# Nanobody mutants against a NIPSNAP domain-containing protein

The target was a NIPSNAP domain-containing protein from Actinomycetes, possibly a single domain of it.

Target sequence: MYYEIRRYRTRPGRREEWVRYMEDVVLPFQTSLGMDVTASFTDEEDEDGYVWIRRFEDEAHGKALYEAVYEHDRWKNEIGPAVHGLLLVEESVVTRVTPTPASPLR

Starting nanobody sequence: QLQLVESGGGLVQAGGSMRLSCAASGSDSSYEMGWHRQAPGKQRELVAAIFDKGAVYDDSVKGRFTISRDNTKNTVYLQMNSLKVEDTAVYYCARLDYRSPGNRFYWGQGTQVTVSS

Predicted structure:
Amino acid sequence: MYYEIRRYRTRPGRREEWVRYMEDVVLPFQTSLGMDVTASFTDEEDEDGYVWIRRFEDEAHGKALYEAVYEHDRWKNEIGPAVHGLLLVEESVVTRVTPTPASPLR
Amino acid sequence: QLQLVESGGGLVQAGGSMRLSCAASGSDSSYEMGWHRQAPGKQRELVAAIFDKGAVYDDSVKGRFTISRDNTKNTVYLQMNSLKVEDTAVYYCARLDYRSPGNRFYWGQGTQVTVSS
């Protein structure tokens, strides 16, 4: 099992709009396909910064969920284009992490 | 192994047109392609990205630039019309690979576009 800590940078001034789109569209879509979303946050030091976390059981589970989400017609034709309109997608940073033995998140 | 090769850049007068090409190799269908540009002293920025159906454009190029794809040649094009001096930049082909854990971005070497007044 592992987590992805995903750090995004929105286009300048677009963070409020991104949070609405993320919560109204992206999160419901991904969770409907089985994505385990742990948390989401706005960055207090970067006014365009956004952080969220996903959990995966193993490599095969992660691969299956990536295929389910990103090969989906709705992603290709609606959500992906909208994400590119709100985020500087090229500035995204994804860190794969594993919980420590005493971590509250497991 | 993904490789991206840009071509078609050069010098052009303001108001002119130019087409950039990006040939992709070692790819499969699980990716998005696009063009970014970097002007002197500025950060790299999105110009256009193409999806299975449709494209997105930066506001500064809407109505002037068109991104398209030729699947038979595995090539993505950027048609640039009504060019302005402010379009002067190194143009990079980019690919977002959804197969890699963490959605990895890949970049070409870049091609210089210079728009003279």

Every structure and binding outcome here came from prediction rather than measurement.

## 1. S29M, F51Y, G102R

In the binder, Ser29 (CDR1) had no lasting contact, Phe51 (CDR2) lay against target Gly80, Pro81 and His84, and Gly102 (CDR3) made a backbone hydrogen bond to target Tyr66. Together, these mutations in the binding loops were predicted to disfavor binding. The mutant could not be placed reliably, and no single mutation could be blamed. The starting design remained the current lead.

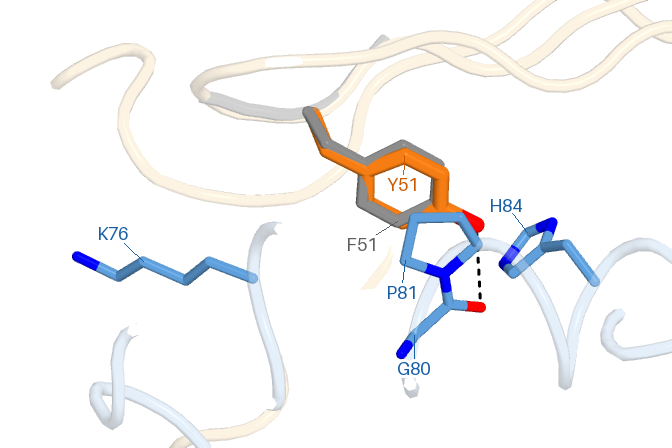
F51Y beside target Lys76, Gly80, Pro81 and His84, with the old side chain gray, the new one orange and target residues blue. Throughout, dashed lines are the polar contacts of just the one model drawn; the text goes by what most predictions agree on, which may be fewer bonds.

## 2. E32R

Binder Glu32 (CDR1) rested against target His84 and hydrogen-bonded to it. Under E32R, predicted affinity moved downward, and the mutation was dropped. No dependable binding geometry emerged, but a long, positive arginine plausibly could not replace glutamate as the histidine's partner.

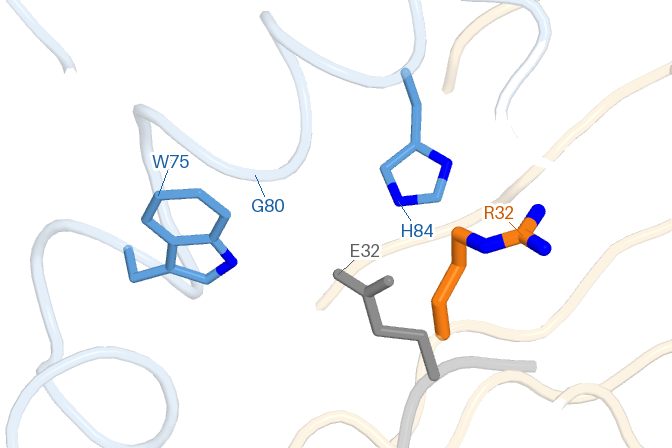
E32R with target Trp75, Gly80 and His84.

## 3. S30R

Binder Ser30 (CDR1) only grazed target Glu71. For this binder, S30R was predicted to hinder binding and was not kept. Arginine near glutamate might suggest a salt bridge, but the modelled complex was too uncertain to show one or to explain the decline.

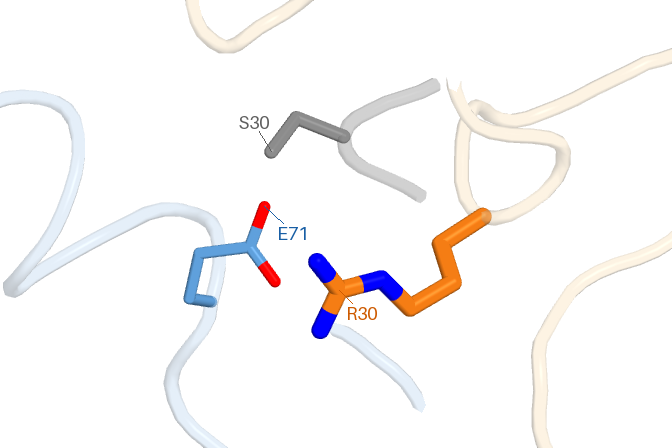
S30R near target Glu71, with the mutant laid onto the earlier design's pose.

## 4. F51W, Y57A, G102S

Binder Phe51 covered target Gly80, Pro81 and His84, Tyr57 (CDR2) had no regular partner, and the Gly102 backbone bonded to target Tyr66. The combination disfavored binding in the prediction and was set aside. Without a trustworthy placement, the contacts offered no explanation.

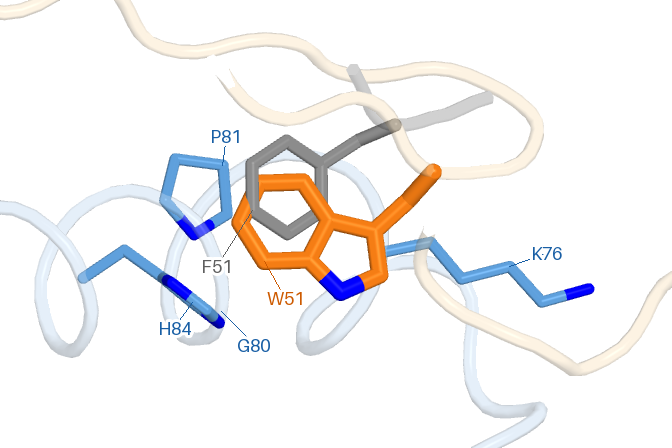
F51W with target Lys76, Gly80, Pro81 and His84.

## 5. F51Y

This mutation added only a hydroxyl to the binder ring lying on target Gly80, Pro81 and His84. Under F51Y, computed affinity fell, leaving the current lead unchanged. The mutant's position was unresolved, though this helical surface may have lacked room or a bonding partner for the hydroxyl.

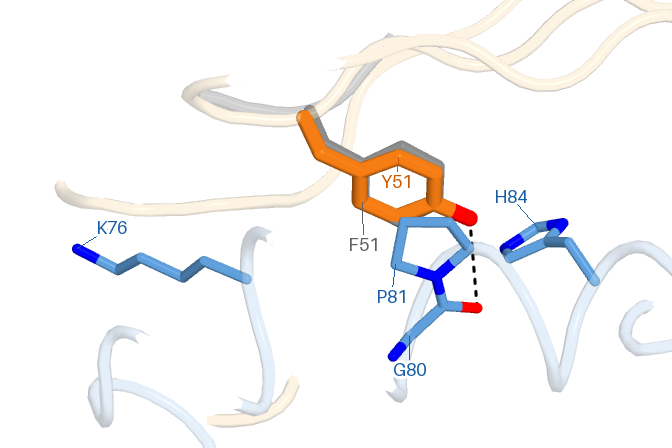
F51Y near target Lys76, Gly80, Pro81 and His84.

## 6. G102N, N103W, F105V

In the binder's CDR3, the Gly102 backbone bonded to target Tyr66, Asn103 hydrogen-bonded to target Arg6, and Phe105 leaned on target Val89 and Glu90. The set was predicted to be roughly binding-neutral and was not adopted.

Asn102 brushed target Val94, Trp103 settled among target Tyr8, Tyr70, Val83 and Val89, and Val105 retained only Glu90. Binder Leu96 also reached Val89, and the Pro101 backbone bonded to Arg6. Gains and losses may have cancelled.

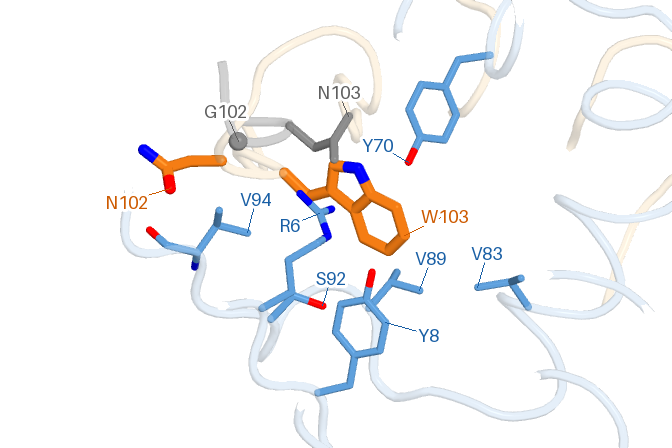
N103W and G102N with target Arg6, Tyr8, Tyr70, Val83, Val89 and Val94.

## 7. F105V

Binder Phe105, which lay against target Val89 and Glu90, was mutated alone. F105V within the binding region was predicted to disfavor binding and was discarded. No reliable complex resulted. Valine was probably too short to cover the surface spanned by the ring.

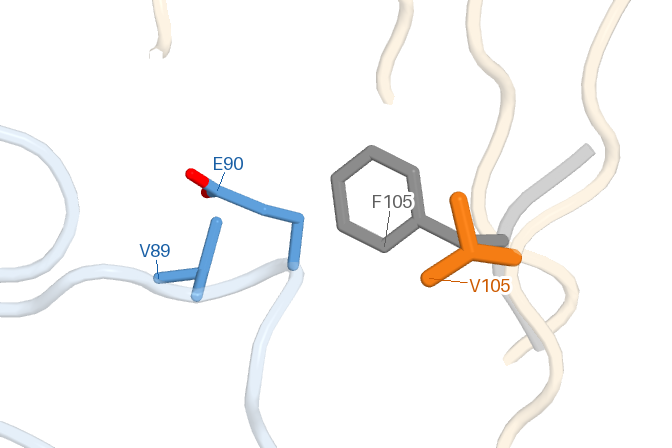
F105V with target Val89 and Glu90.

## 8. N103W

Binder Asn103, the hydrogen-bond partner of target Arg6, was mutated alone. Under N103W, predicted affinity moved sharply upward, and this mutant became the current lead.

Trp103 nestled against target Tyr8, Tyr70, Trp75, Val89 and Ser92. Binder Ser100 now touched target Tyr66, and the Pro101 backbone hydrogen-bonded to it. Burying a large indole in this aromatic, largely nonpolar pocket likely outweighed the lost Arg6 bond. In mutant 6, F105V may have masked this benefit.

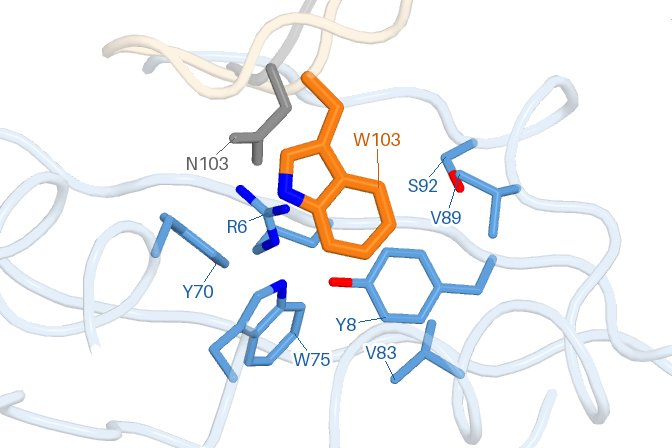
N103W with target Arg6, Tyr8, Tyr70, Trp75, Val89 and Ser92.

## 9. L96V

Binder Leu96 (CDR3) lightly touched target His84 and Val89. L96V hindered modelled binding and was not kept. Val96 made no persistent contact. Other CDR3 residues gained contacts with target Glu71, Val83 and His84, but binder His36 left target Glu90 and Ser100 left target Tyr66. Leucine's extra reach may have helped seat the loop.

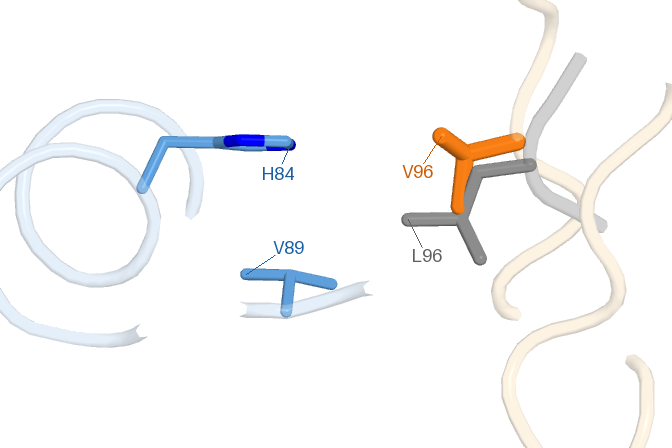
L96V with target His84 and Val89.

## 10. G102M

In the current lead, Gly102 skimmed target Glu4, Arg6, Tyr66 and Val94. G102M was predicted to disfavor binding strongly and was rejected. Met102 pressed on Val94, while binder Trp103 exchanged target Ser92 for Arg6 and Ser100 lost Tyr66. The long side chain possibly nudged the neighboring tryptophan out of its preferred position.

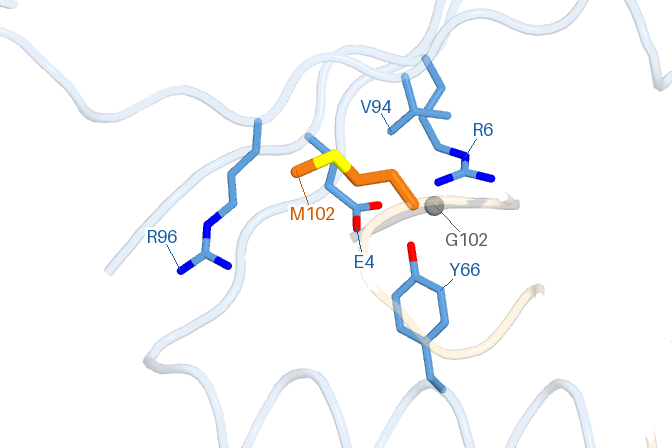
G102M with target Glu4, Arg6, Tyr66 and Val94.

## 11. F51Y, R99S, W103F

Binder Phe51 lay on target Gly80, Pro81 and His84, Arg99 (CDR3) grazed target Tyr66, and Trp103 filled the aromatic pocket. Under these mutations, predicted affinity dropped steeply, and the current lead stood. No credible pose was found. F51Y had been unfavorable alone, and a smaller ring at 103 may have underfilled the pocket, but the effects were not separable.

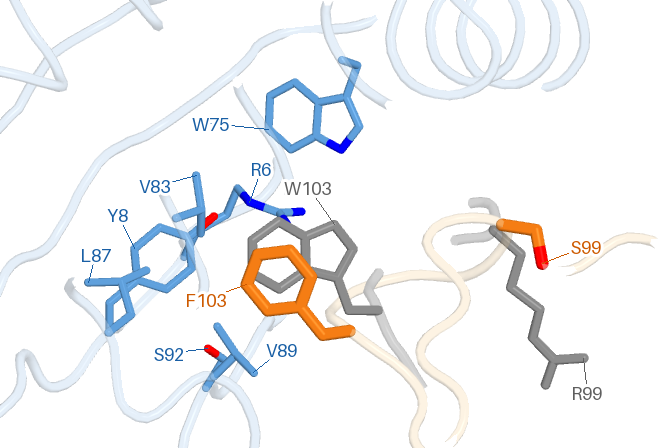
W103F and R99S with target Arg6, Tyr8, Trp75, Val83, Val89 and Ser92.

## 12. E32L, Y98W, W103S

Binder Glu32 hydrogen-bonded to target His84, Tyr98 (CDR3) lay against target Tyr70 and Trp75 while bonding to the latter, and Trp103 occupied the pocket. The combination was predicted to hinder binding severely and was dropped. Its geometry was uncertain. Losing the indole and the carboxylate was a plausible cause, although neither change was isolated here.

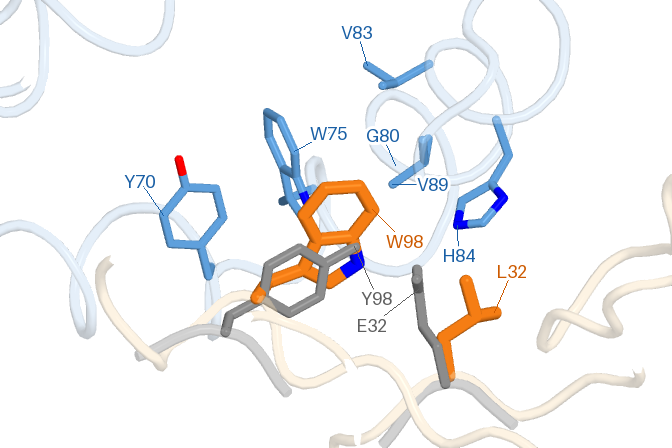
Y98W and E32L with target Tyr70, Trp75, Gly80 and His84.

## 13. Y98F, S100Q, W103E

Binder Tyr98 engaged target Tyr70 and Trp75, Ser100 hydrogen-bonded to target Tyr2 and touched Tyr66, and Trp103 sat in the pocket. These CDR3 mutations strongly disfavored predicted binding, so the current lead was retained.

Phe98 kept only Tyr70, and Gln100 brushed Tyr66. Glu103 formed a salt bridge with target Arg6 and a hydrogen bond to Tyr66, while nearby backbone bonds rearranged. The new polar contacts apparently could not replace the tryptophan's burial, though the other mutations may have contributed.

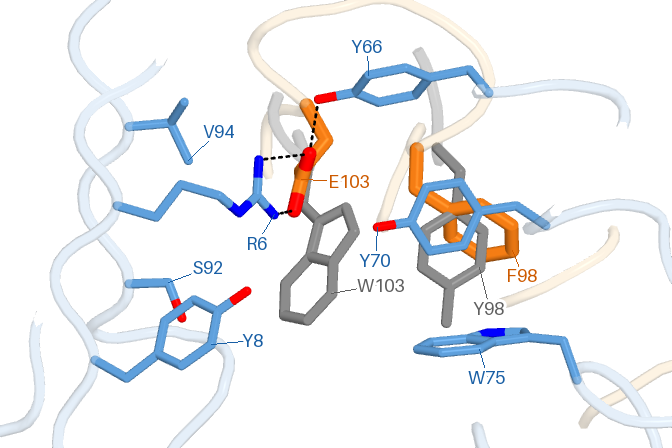
W103E and Y98F with target Arg6, Tyr8, Tyr66, Tyr70 and Trp75.

## 14. L96R

Binder Leu96 made glancing contact with target His84 and Val89. Under L96R, computed affinity moved far downward, and the mutation was discarded. Arg96 lay against Val89, which binder Trp103 no longer did. The binder's Pro101 backbone gained a bond to target Arg6, but His36 and Ser100 lost their packing, as with L96V. A long, charged side chain probably disturbed how CDR3 was seated.

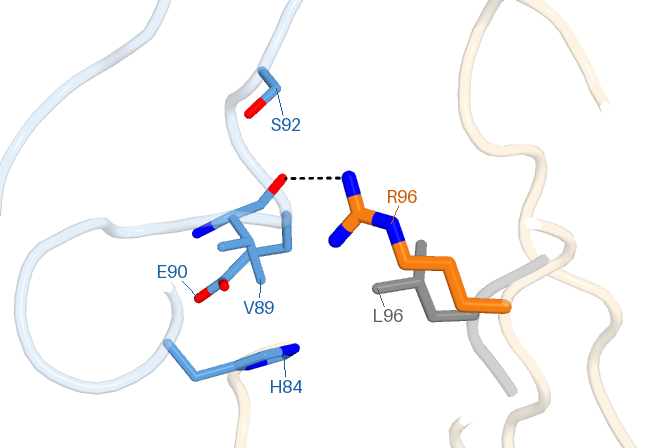
L96R with target His84, Val89, Glu90 and Ser92.

## 15. F51L, A55T, Y98F

Binder Phe51 covered target Gly80, Pro81 and His84, Ala55 (CDR2) had no stable contact, and Tyr98 lay on target Tyr70 and Trp75, hydrogen-bonding to the latter. Together the mutations were predicted to help binding, and all joined N103W in the current lead.

Leu51 met target Lys76 and Pro81, Thr55 grazed Pro81, and Phe98 contacted Tyr70, Trp75 and Gly80. Binder framework residue Leu46 reached target Arg11 and His84. Against this, binder Asp52 approached the like-charged target Asp73, His36 lost target Glu90, and Ser100 and Pro101 lost contacts with target Tyr66. Better nonpolar fit along the helices may have outweighed these costs, but no mutation could be credited individually.

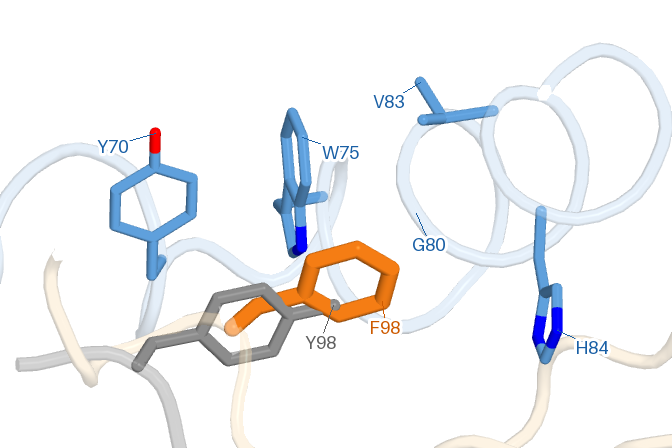
Y98F with target Tyr70, Trp75, Gly80, Val83 and His84.

## 16. L51N, K53L, F98I

Binder Leu51 touched target Lys76 and Pro81, Lys53 (CDR2) lay along target Asn77 with a backbone hydrogen bond, and Phe98 met target Tyr70, Trp75 and Gly80. These mutations within the binding region were predicted to disfavor binding heavily and were not kept. The mutant had no dependable placement. Polarity at 51, the lost charge at 53 or the missing ring at 98 could each have mattered.

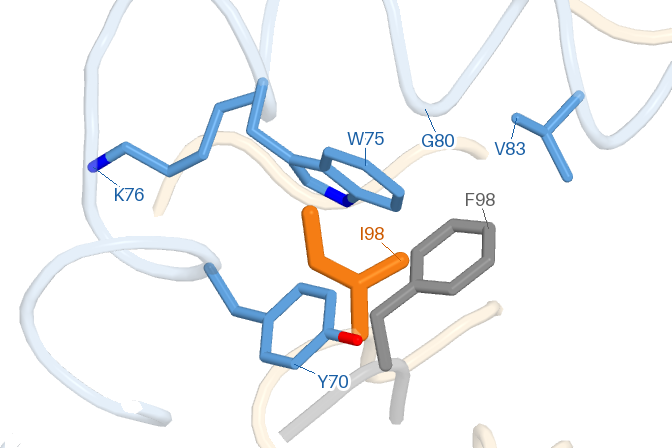
F98I with target Tyr70, Trp75, Lys76, Gly80 and Val83.

## 17. E32S

Binder Glu32 touched and hydrogen-bonded to target His84. Under E32S, predicted affinity moved downward, so glutamate stayed. Ser32 preserved both interactions, but the surrounding packing shifted: binder Ala49 and Val56 gained His84, Phe105 lost it, and Val56 left target Pro81. Glutamate's reach or charge may have mattered beyond the hydrogen bond itself.

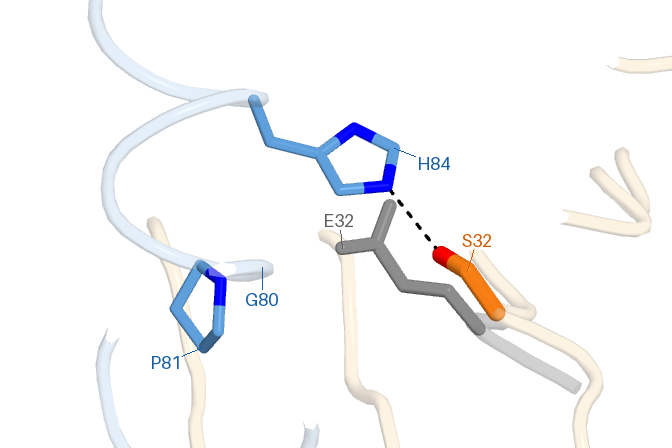
E32S with target Gly80, Pro81 and His84.

## 18. K53E

Binder Lys53 rested on target Asn77 and made a backbone hydrogen bond to it. K53E greatly hindered predicted binding and was rejected. Glu53 scarcely reached Asn77, and the bond was gone. Another negative charge beside binder Asp52, already close to target Asp73, may have pushed the loop away.

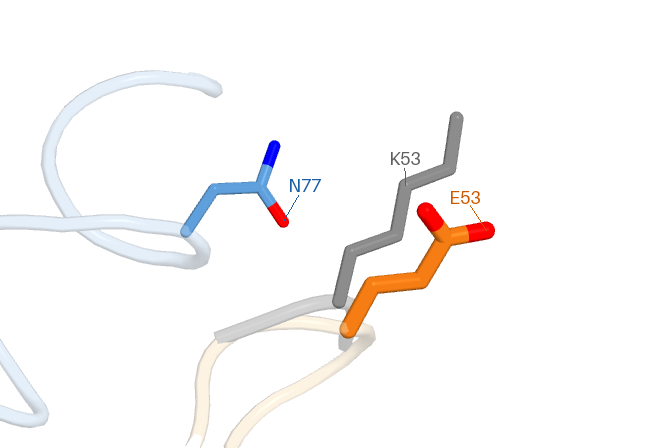
K53E with target Asn77.

## 19. D28I, V56T, G102N

Binder Asp28 (CDR1) had no lasting contact, Val56 (CDR2) leaned on target Pro81, and Gly102 skimmed target Ser92 and Val94. Together these mutations were predicted to favor binding, and the mutant became the current lead.

Thr56 hydrogen-bonded to the Pro81 backbone and lay against target His84, while binder Leu51 lost Pro81. Ile28 found no steady partner, and Asn102 only brushed Val94. Threonine adds a hydroxyl to a valine-like shape, making the new bond a plausible contributor, but V56T was never tested alone.

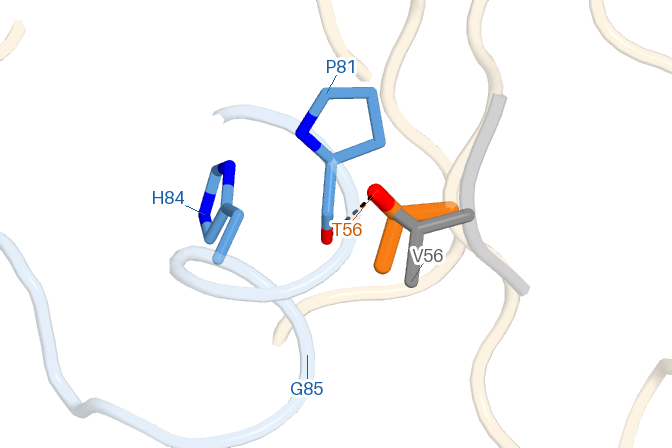
V56T with target Pro81, His84 and Gly85.

## Final design

Mutant 19 was the best overall, carrying D28I, F51L, A55T, V56T, Y98F, G102N and N103W. It was predicted to bind far better than the starting design, with a confidently modelled interface.

Final sequence: QLQLVESGGGLVQAGGSMRLSCAASGSISSYEMGWHRQAPGKQRELVAAILDKGTTYDDSVKGRFTISRDNTKNTVYLQMNSLKVEDTAVYYCARLDFRSPNWRFYWGQGTQVTVSS

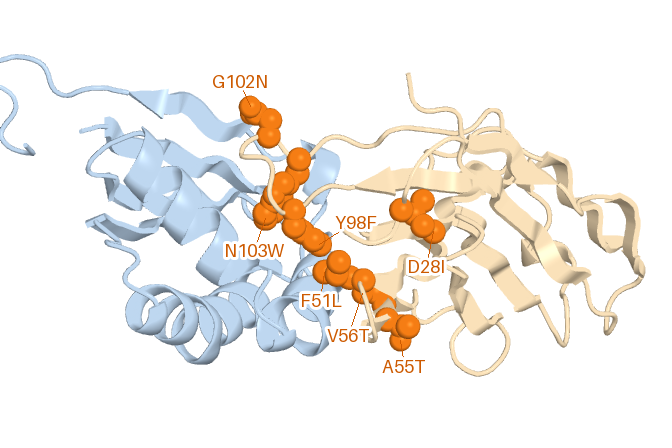
The whole final complex, with the target pale blue, the binder pale orange and side chains that differ from the start as orange spheres.

## What this target wants from a binder

Above all, the predictions favored tryptophan at binder position 103, which in the final model lay against target Tyr8, Val83 and Val89. Flanking rings extended that nonpolar surface: Phe98 on target Trp75 and Gly80, and Phe105 on target His84, Val89 and Glu90. Elsewhere in CDR3, Arg99 formed a salt bridge with target Glu71, Pro101 met target Tyr66, and Arg104 bonded to the backbone of target Ser92.

Along the helical surface from target Lys76 to His84, the predictions favored binder Glu32 facing His84 and Lys53 beside Asn77. Leucine at 51 and threonine at 56 also suited this surface, although they, like Phe98, were only tested in combinations.

The predictions argued against shrinking Phe105, replacing Glu32 with arginine or serine, and placing arginine at 30, tyrosine at 51 or glutamate at 53. Every combination that removed Trp103 fared far worse. Even lightly contacting positions were selective: leucine at 96 was preferred to valine and arginine, and methionine at 102 was costly, whereas asparagine there was tolerated alongside other mutations.